Interviewer: The target is a response regulatory domain-containing protein from Pentapetalae: MAAGSSSYSSMVLDEVKTPHVLAVDDSLVDRKLIERLLTKSACKVTTAENGQRALELLGLIDGQHAINNRRLQGPKVHMIITDYCMPGMTGYELLRKIKESSNLKEIPVVIMSSENVPTRIKKCLDEGAKEFMLKPLKQSDVKRLRCHMMQLGQPCNGRLCMGR

The starting antibody Fv, with heavy (HC) and light (LC) chains each numbered sequentially, is: VH: QVQLVQSGAEVKKPGASVKVSCKASGYTDAIELLHWVRQAPGQGLEWMGRIFLEDANTKYAPRLQDRVTMTRDTSTSTVYMELSSLRSEDTAVYYCARDLIDPYYYILVWGQGTTVTVSS VL: DVVMTQSPLSLPVTLGQPASISCKSSQSREQLNATVEFNWFQQRPGQSPRRLIYKVSNRDSGVPDRFSGSGSGTDFTLKISRVEAEDVGVYYCMQTVRNISTFGQGTRLEIK

The two are predicted to dock like this:
Amino acid sequence: MAAGSSSYSSMVLDEVKTPHVLAVDDSLVDRKLIERLLTKSACKVTTAENGQRALELLGLIDGQHAINNRRLQGPKVHMIITDYCMPGMTGYELLRKIKESSNLKEIPVVIMSSENVPTRIKKCLDEGAKEFMLKPLKQSDVKRLRCHMMQLGQPCNGRLCMGR
Amino acid sequence: QVQLVQSGAEVKKPGASVKVSCKASGYTDAIELLHWVRQAPGQGLEWMGRIFLEDANTKYAPRLQDRVTMTRDTSTSTVYMELSSLRSEDTAVYYCARDLIDPYYYILVWGQGTTVTVSS
Amino acid sequence: DVVMTQSPLSLPVTLGQPASISCKSSQSREQLNATVEFNWFQQRPGQSPRRLIYKVSNRDSGVPDRFSGSGSGTDFTLKISRVEAEDVGVYYCMQTVRNISTFGQGTRLEIK
């Protein structure tokens, strides 16, 4: 139990919904790190091991008929954090697909990478990534990430689809 | 402080198996993996595999996959590496290395090494 | 099978001068599209290995700032800005891709 004054800010944010992050990373270790860090910071975390699974969870590749067959309503997603390097679909390609969606383009997308490659950073930011960060994600980053999620404010879109 | 203590030296005949232990003490909040790395006399390092202590998830080097098994005992905080069908080229010092991963720090601690000698 | 090739294999260096060790992977990270982790290790004579660099460029705890790592794709470099006597030893790169790690063959650094 924290004795801090920040409890009031967290209670206001949680009055509507707990922030929900979709973390996409093909590294088991990095997925576990992101999940642990954000869970400690009162976020709900869903993980995906690749971009295709992320798109399925977001409802972008289920097909419109498959969407109607879902029994479980996924919670809304307030932020997507994705690794850049992933097999099959890079984080940049995932970012593009998210930003091309009228329903999901408002969700802040943060790109993470093990490498500081200026051309990749510029490409991602130009395509609408909210931030490009070096791994590992640290506790000092969390306040900034939560700020991005609060700027979304009213997440009427970006529901997480729990397709099977 | 985090420490790793490995079992003692072993002498084996070709075709036998060896089981090396690595006992960890310390923290439980970090993500923990144990790696096994071996070094034949006068040679470089060879990664053998790793195990997550949380759920015993394992991955092995492809060249050793059919001969190596890694297990853990959470009640004693001990990891085991068993290598079967031993050959003379398996003579090496076997290291365990504990990788502790946390948002504040990445810590990698090595055991003292276990000498395994395979001779006829 | 991934092969990590280090160069040089033997590196005599004058005390106080810079040193550079190269490591090349037989597999391109971009061609695989998989997350690749790249680490550097030091083994001083008679000692267990010690990690110097993790995730390409991050210094491990207690590693002096004269050590730096860089690289991308298949080419990675460890640099020592000013070699000290305590830097004598063998240096290994290690790549991890799809949860499989592979060491390079090692570079022996000596003071000449």

All structures and binding outcomes here are computed, not measured.

The first mutant changes LC asparagine 99, which has no steady target contact, to aspartate. What happens to complex formation?

Designer: It is predicted to be favoured, so this becomes the incumbent, the design to build on. LC Asp99 only grazes target Leu28. Elsewhere, HC Asp55 gains a salt bridge to target Lys32 and HC Tyr104 meets target Lys138, while contacts with target Asp30, Leu37 and Pro136 are lost. Any benefit may be indirect.

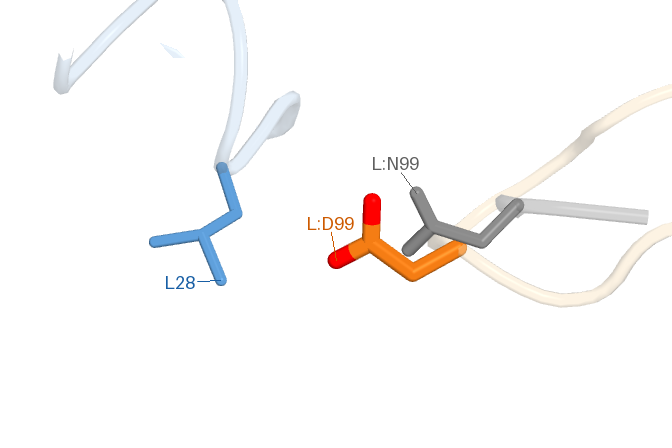
LC asparagine 99 to aspartate beside target Leu28, with the old side chain gray, the new orange and the target blue. These views use one predicted model apiece and draw its polar contacts as dashes; only those that persist from model to model count as bonds in the text.

Interviewer: Next come HC aspartate 102 to asparagine, LC asparagine 33 to glutamate and LC threonine 35 to glutamine. The aspartate brushes target Leu33, the asparagine contacts target Met86 and Thr90, and the threonine hydrogen-bonds to target Asp26, Asp83 and Cys85. Does binding improve or worsen?

Designer: Neither; the prediction is neutral, and the incumbent stays. LC Glu33 loses the backbone bond to target Met86, but LC Gln35 finds new hydrogen bonds with target Asp30 and Lys135, which may compensate.

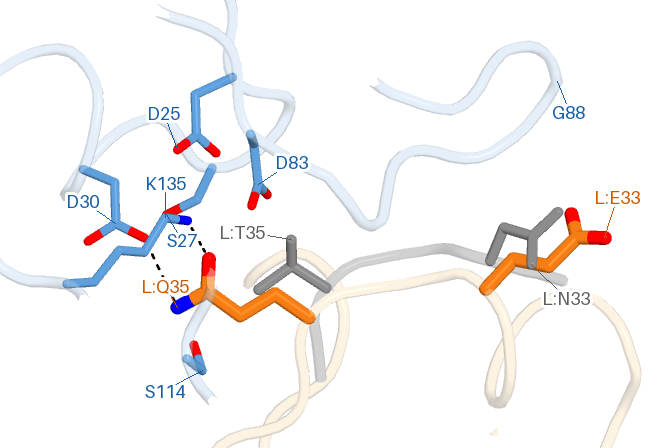
LC threonine 35 to glutamine and asparagine 33 to glutamate, with target Asp30, Asp83 and Lys135.

Interviewer: Take HC glutamate 54 to methionine, HC tyrosine 106 to phenylalanine and LC alanine 34 to valine. The originals respectively salt-bridge target Lys32, graze target Leu33 and rest against target Pro87. Tighter or looser?

Designer: Looser, as modelled. HC Phe106 settles against target Leu33 and Pro136, but LC Val34 leaves target Pro87. HC Met54 touches target Lys32 without pairing its charge, and the HC Asp55 bridge goes too. Losing both bridges plausibly hurts, though no change is isolated.

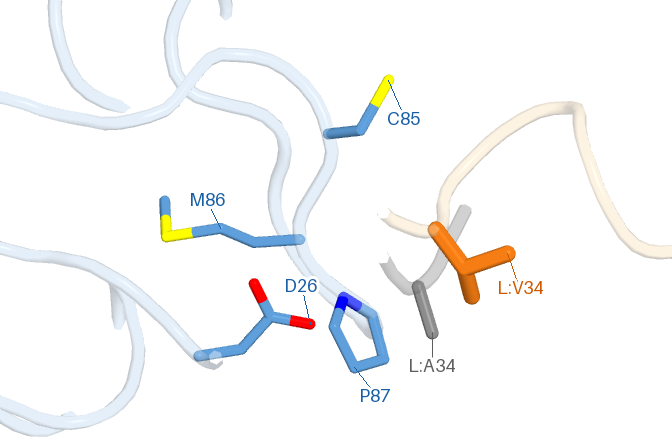
LC alanine 34 to valine, with target Cys85, Met86 and Pro87.

Interviewer: HC Phe52 lies against target Leu28, Val29 and Lys32. Would phenylalanine 52 to aspartate mature affinity?

Designer: No, predicted affinity stays flat, and the change is not kept. HC Asp52 forms a salt bridge with target Lys32 while HC Asp55 loses its own, so one acid may simply replace another.

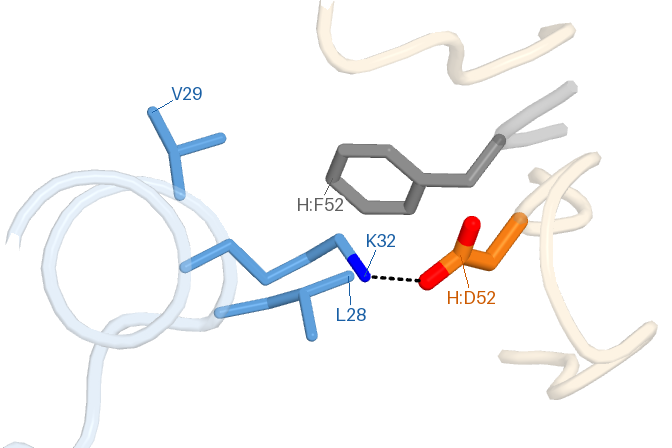
HC phenylalanine 52 to aspartate, with target Leu28, Val29 and Lys32.

Interviewer: Now HC phenylalanine 52 to aspartate comes with HC isoleucine 31 to tyrosine and HC leucine 34 to isoleucine. HC Ile31 contacts target Lys32, Leu33 and Arg36; HC Leu34 has no steady partner. Predict the effect on complex formation.

Designer: It is predicted to be favoured, and all three changes join the incumbent. HC Tyr31 lies along target Lys32 and Arg36, and HC Asp52 pairs with that lysine. Salt bridges also form from HC Glu54 to target Arg36 and from LC Lys55 to target Asp30. Better charge pairing along this helix may explain the gain, but the credit belongs to the set.

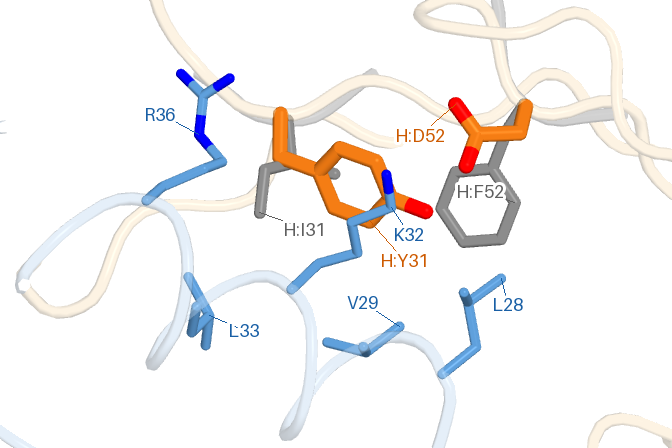
HC isoleucine 31 to tyrosine and phenylalanine 52 to aspartate, with target Lys32 and Arg36.

Interviewer: Consider HC tyrosine 31 to arginine, leucine 33 to tyrosine and tyrosine 106 to leucine. HC Tyr31 has the contacts just described, HC Leu33 skims target Leu28 and Val29, and HC Tyr106 skims target Leu33 and Pro136. Does this improve or worsen binding?

Designer: It is predicted to worsen it greatly. No reliable bound arrangement emerges, so there are no new contacts to read. Arginine might repel the basic helix, or tyrosine might crowd HC position 33.

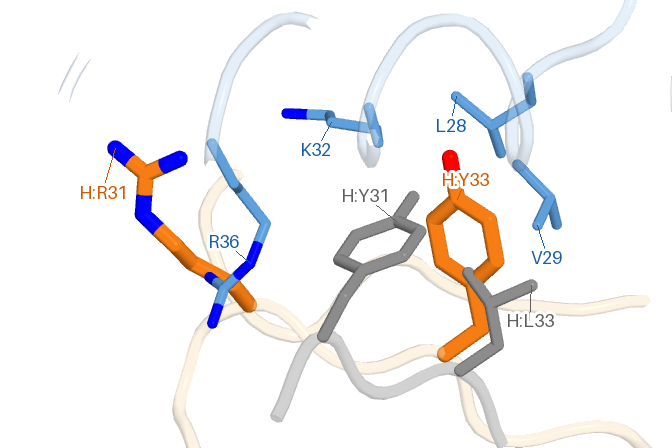
HC tyrosine 31 to arginine and leucine 33 to tyrosine, overlaid on the earlier pose near target Leu28, Val29, Lys32 and Arg36.

Interviewer: What about HC tyrosine 106 to arginine alone, replacing the ring that skims target Leu33 and Pro136? Tighter or looser?

Designer: Tighter in the prediction, making it the incumbent. HC Arg106 has no steady target contact, although HC Asp29 gains a salt bridge to target Lys40. The local contacts don't explain the improvement.

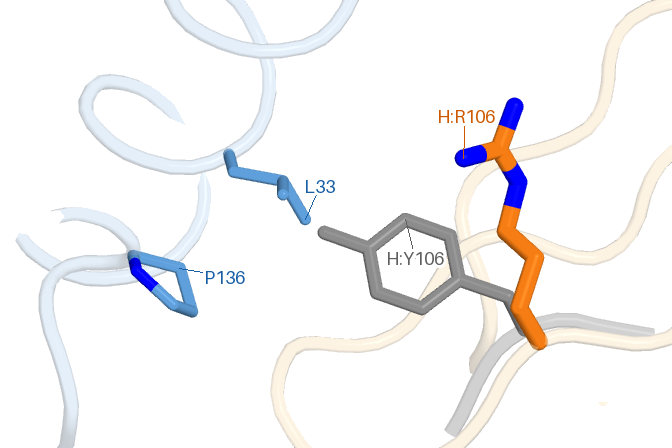
HC tyrosine 106 to arginine, with target Leu33 and Pro136.

Interviewer: This mutant has HC tyrosine 104 to lysine, LC asparagine 33 to serine and LC threonine 35 to isoleucine. The tyrosine leans on target Lys138, the asparagine's backbone bonds to target Met86, and the threonine bonds to target Asp26, Asp83 and Cys85. Is it affinity-maturing?

Designer: No, it erodes predicted affinity. HC Lys104 loses touch with the target, and both LC residues keep only glancing contacts. The combined loss of packing and hydrogen bonds is a likely cause.

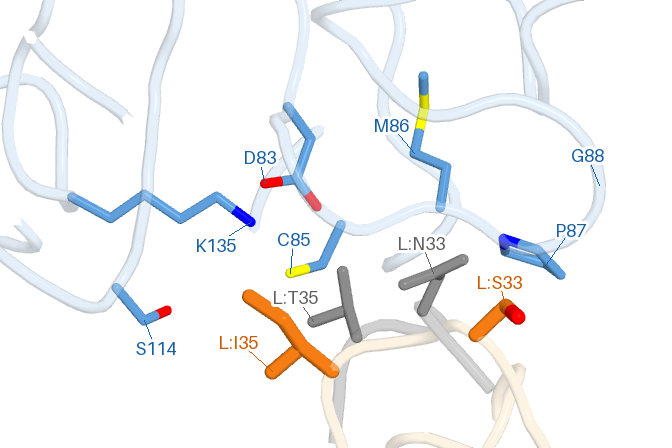
LC threonine 35 to isoleucine and asparagine 33 to serine, with target Asp83, Cys85 and Met86.

Interviewer: Next are HC glutamate 54 to aspartate, HC aspartate 102 to glycine and LC asparagine 33 to glycine. The originals respectively bridge target Lys32 and Arg36, brush target Leu33 and bond to target Met86. How does complex formation fare?

Designer: It is predicted to be disfavoured. HC Asp54 keeps both bridges, but the bond to target Met86 disappears, as does packing against target Leu28 and Leu33. The glycines may make their loops too flexible.

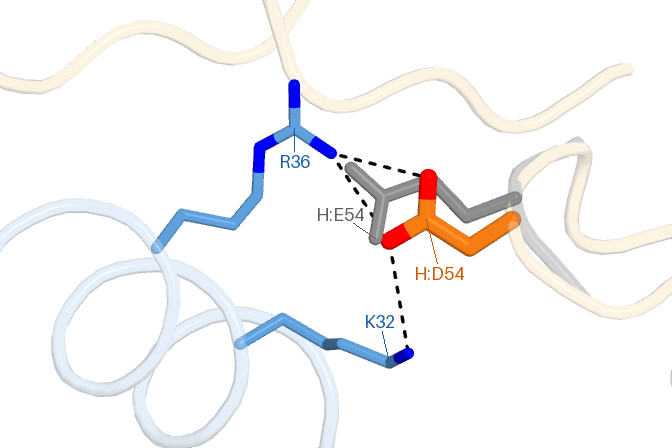
HC glutamate 54 to aspartate, with target Lys32 and Arg36.

Interviewer: LC Leu32 just reaches target Pro87. Does leucine 32 to methionine improve or worsen binding?

Designer: Neither; it is modelled as neutral, so the incumbent stands. Methionine makes the same faint contact, suggesting either hydrophobic side chain serves at this edge.

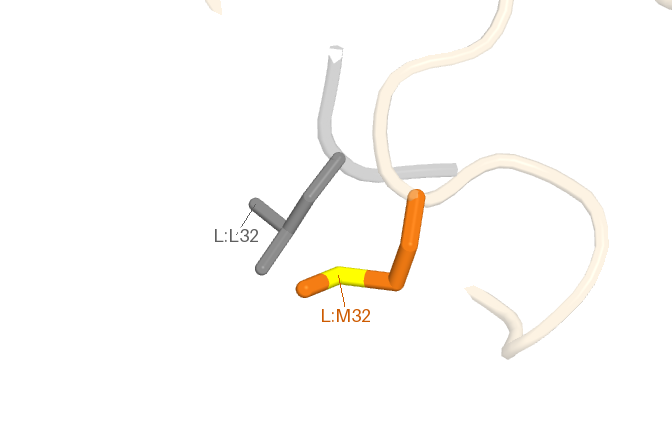
LC leucine 32 to methionine, with no target residue close enough to draw.

Interviewer: Take HC tyrosine 31 to isoleucine, HC aspartate 52 to alanine and LC asparagine 33 to glycine. The tyrosine covers target Lys32 and Arg36, the aspartate now only brushes target Leu28 and Lys32, and the asparagine bonds to target Met86. Tighter or looser?

Designer: Looser, by prediction. HC Ile31 still sits against the helix, and the LC gains contacts at target Cys85 and Pro87. However, the bond to target Met86, the bridge to target Arg36 and packing against target Leu28 and Lys138 are lost, which probably outweighs those gains.

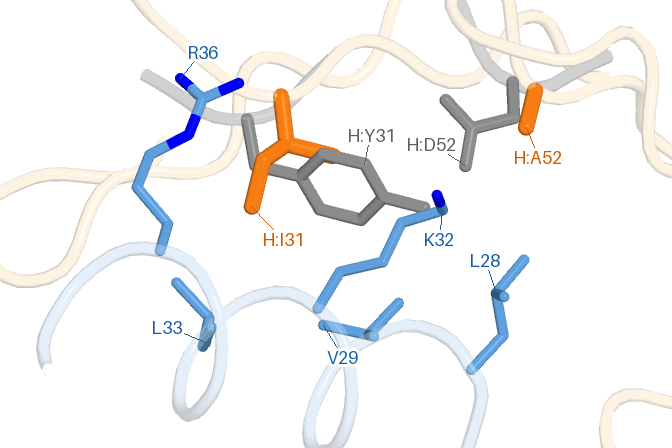
HC tyrosine 31 to isoleucine and aspartate 52 to alanine, with target Leu28, Lys32 and Arg36.

Interviewer: Suppose HC tyrosine 31 to isoleucine comes instead with HC tyrosine 104 to asparagine and LC asparagine 33 to glutamine, replacing the partners of target Lys138 and Met86. Does affinity mature?

Designer: No, computed affinity stays level, and nothing is kept. HC Ile31 contacts target Lys32, Leu33 and Arg36, HC Asn104 has no steady partner, and LC Gln33 loses the backbone bond. The contacts don't explain why these losses are tolerated.

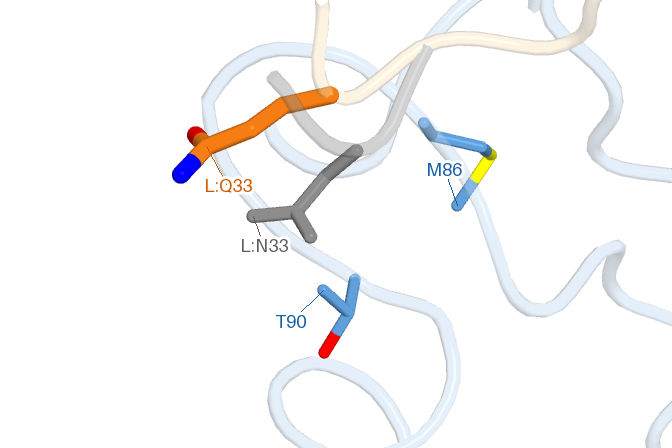
LC asparagine 33 to glutamine, with target Met86 and Thr90.

Interviewer: LC Phe38 makes no lasting target contact. What does phenylalanine 38 to glutamine do to complex formation?

Designer: It is predicted to leave it unaffected, and the incumbent stays. Glutamine doesn't engage the target either, which may be why, although packing against target Leu28 and Pro87 is lost elsewhere.

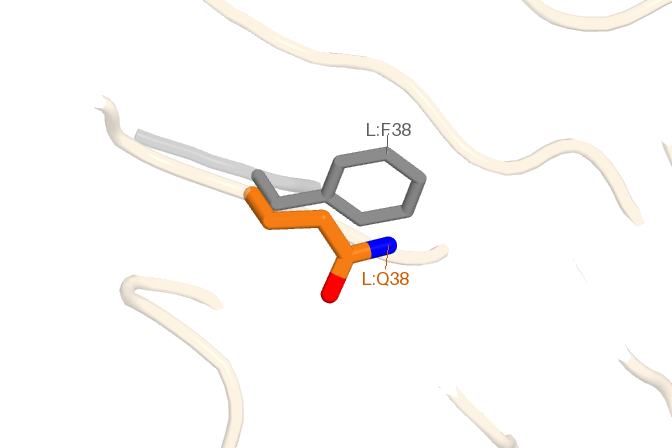
LC phenylalanine 38 to glutamine, with no target residue near enough to show.

Interviewer: Does HC tyrosine 31 to glutamine, removing the ring from target Lys32 and Arg36, improve or worsen binding?

Designer: Neither, in the prediction, so tyrosine stays. HC Gln31 lightly touches target Lys32, Glu35 and Arg36. HC Asp29 switches its salt bridge from target Lys40 to Arg36, which HC Glu54 releases. The neighbouring acids seem able to adjust.

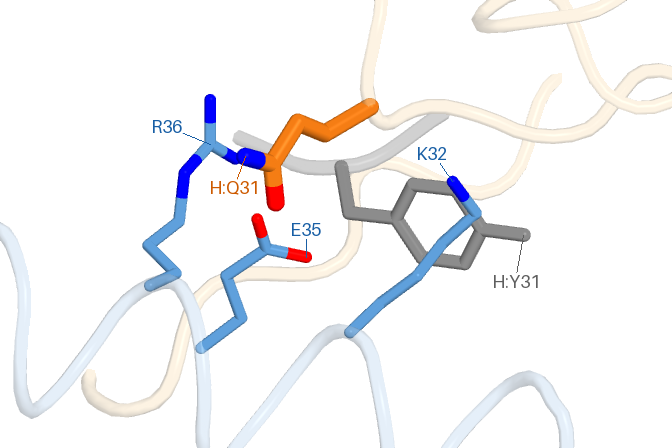
HC tyrosine 31 to glutamine near target Lys32, Glu35 and Arg36, with the old binder overlaid on the new pose.

Interviewer: Now LC threonine 35 to isoleucine comes alone. Threonine bonds to target Asp26, Asp83 and Cys85 and touches target Ser27. Tighter or looser?

Designer: Neither; expected affinity about matches the incumbent, which remains. LC Ile35 rests against target Asp26 and Pro87. Hydrogen bonds partly just replace bonds to water, so packing may offset their loss. This change alone does not account for the earlier setback that included it.

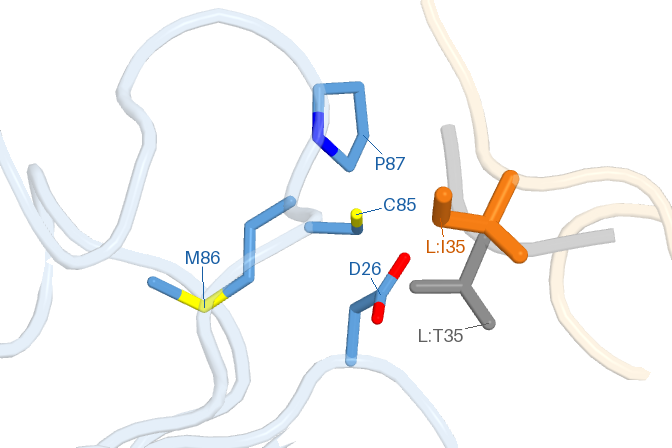
LC threonine 35 to isoleucine near target Asp26 and Pro87, with the old binder overlaid on the new pose.

Interviewer: Would LC asparagine 33 to leucine, at the backbone bond to target Met86, be affinity-maturing?

Designer: No, predicted affinity is flat, and asparagine stays. Leucine preserves that bond, presumably because it uses only main-chain atoms.

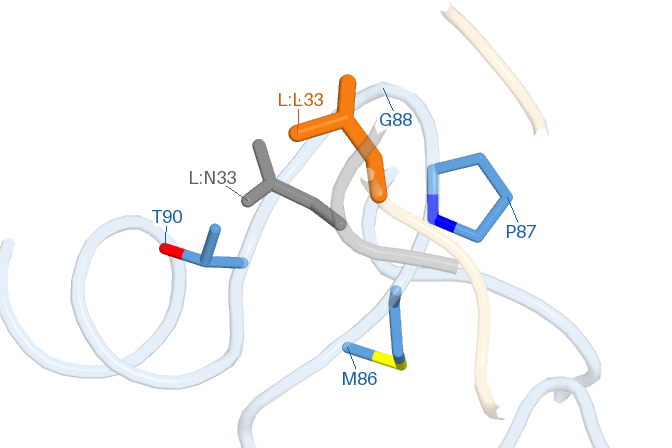
LC asparagine 33 to leucine, with target Met86, Pro87 and Thr90.

Interviewer: Consider HC tyrosine 31 to phenylalanine, HC leucine 33 to lysine and LC arginine 98 to proline. The originals respectively cover target Lys32 and Arg36, press against target Leu28 and graze target Pro87. What happens to complex formation?

Designer: It is predicted to be strongly disfavoured, with no trustworthy pose to inspect. Lysine may bury a charge against a hydrophobic patch, and proline may distort its loop. Both severe losses replace HC Leu33, but both also alter HC Tyr31 and a third residue.

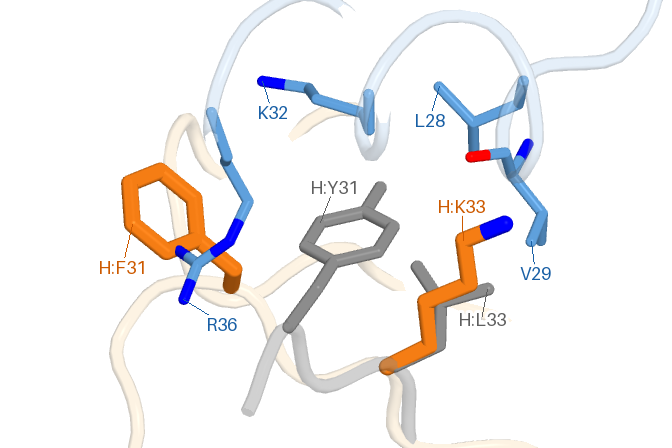
HC tyrosine 31 to phenylalanine and leucine 33 to lysine, overlaid on the earlier pose near target Leu28, Val29, Lys32 and Arg36.

Interviewer: Which design is best overall?

Designer: The one carrying LC asparagine 99 to aspartate with HC isoleucine 31 to tyrosine, leucine 34 to isoleucine, phenylalanine 52 to aspartate and tyrosine 106 to arginine. It is predicted to bind far better than the start, with moderate confidence in its interface: VH: QVQLVQSGAEVKKPGASVKVSCKASGYTDAYELIHWVRQAPGQGLEWMGRIDLEDANTKYAPRLQDRVTMTRDTSTSTVYMELSSLRSEDTAVYYCARDLIDPYYRILVWGQGTTVTVSS VL: DVVMTQSPLSLPVTLGQPASISCKSSQSREQLNATVEFNWFQQRPGQSPRRLIYKVSNRDSGVPDRFSGSGSGTDFTLKISRVEAEDVGVYYCMQTVRDISTFGQGTRLEIK

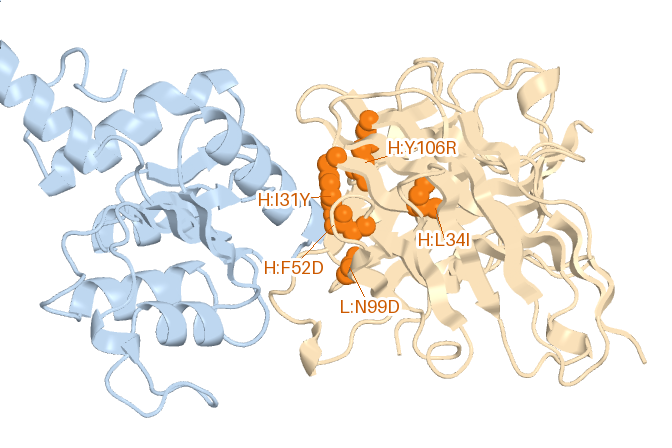
The whole final complex, target pale blue and binder pale orange, with side chains that differ from the start as orange spheres.

Interviewer: What does this target want from a binder?

Designer: The predictions favour acids facing target Lys32, Arg36 and Lys40, supplied by HC Asp29, Glu54 and Asp55, while LC Lys55 pairs with target Asp30. They also favour hydrophobic side chains, HC Leu33, Ile101 and Pro103, against target Leu28, Val29, Leu33 and Pro136. HC Tyr31 and Tyr104 lie along basic side chains, though neither seems indispensable.

LC positions 33 to 35 meet the target's loops at Asp26 and Cys85 to Pro87. They accept asparagine or leucine at 33 and threonine or isoleucine at 35.

The warnings come from combined changes, so they are tentative: avoid an aromatic or charged residue at HC 33, loss of the acid at HC 54, and glycine at LC 33.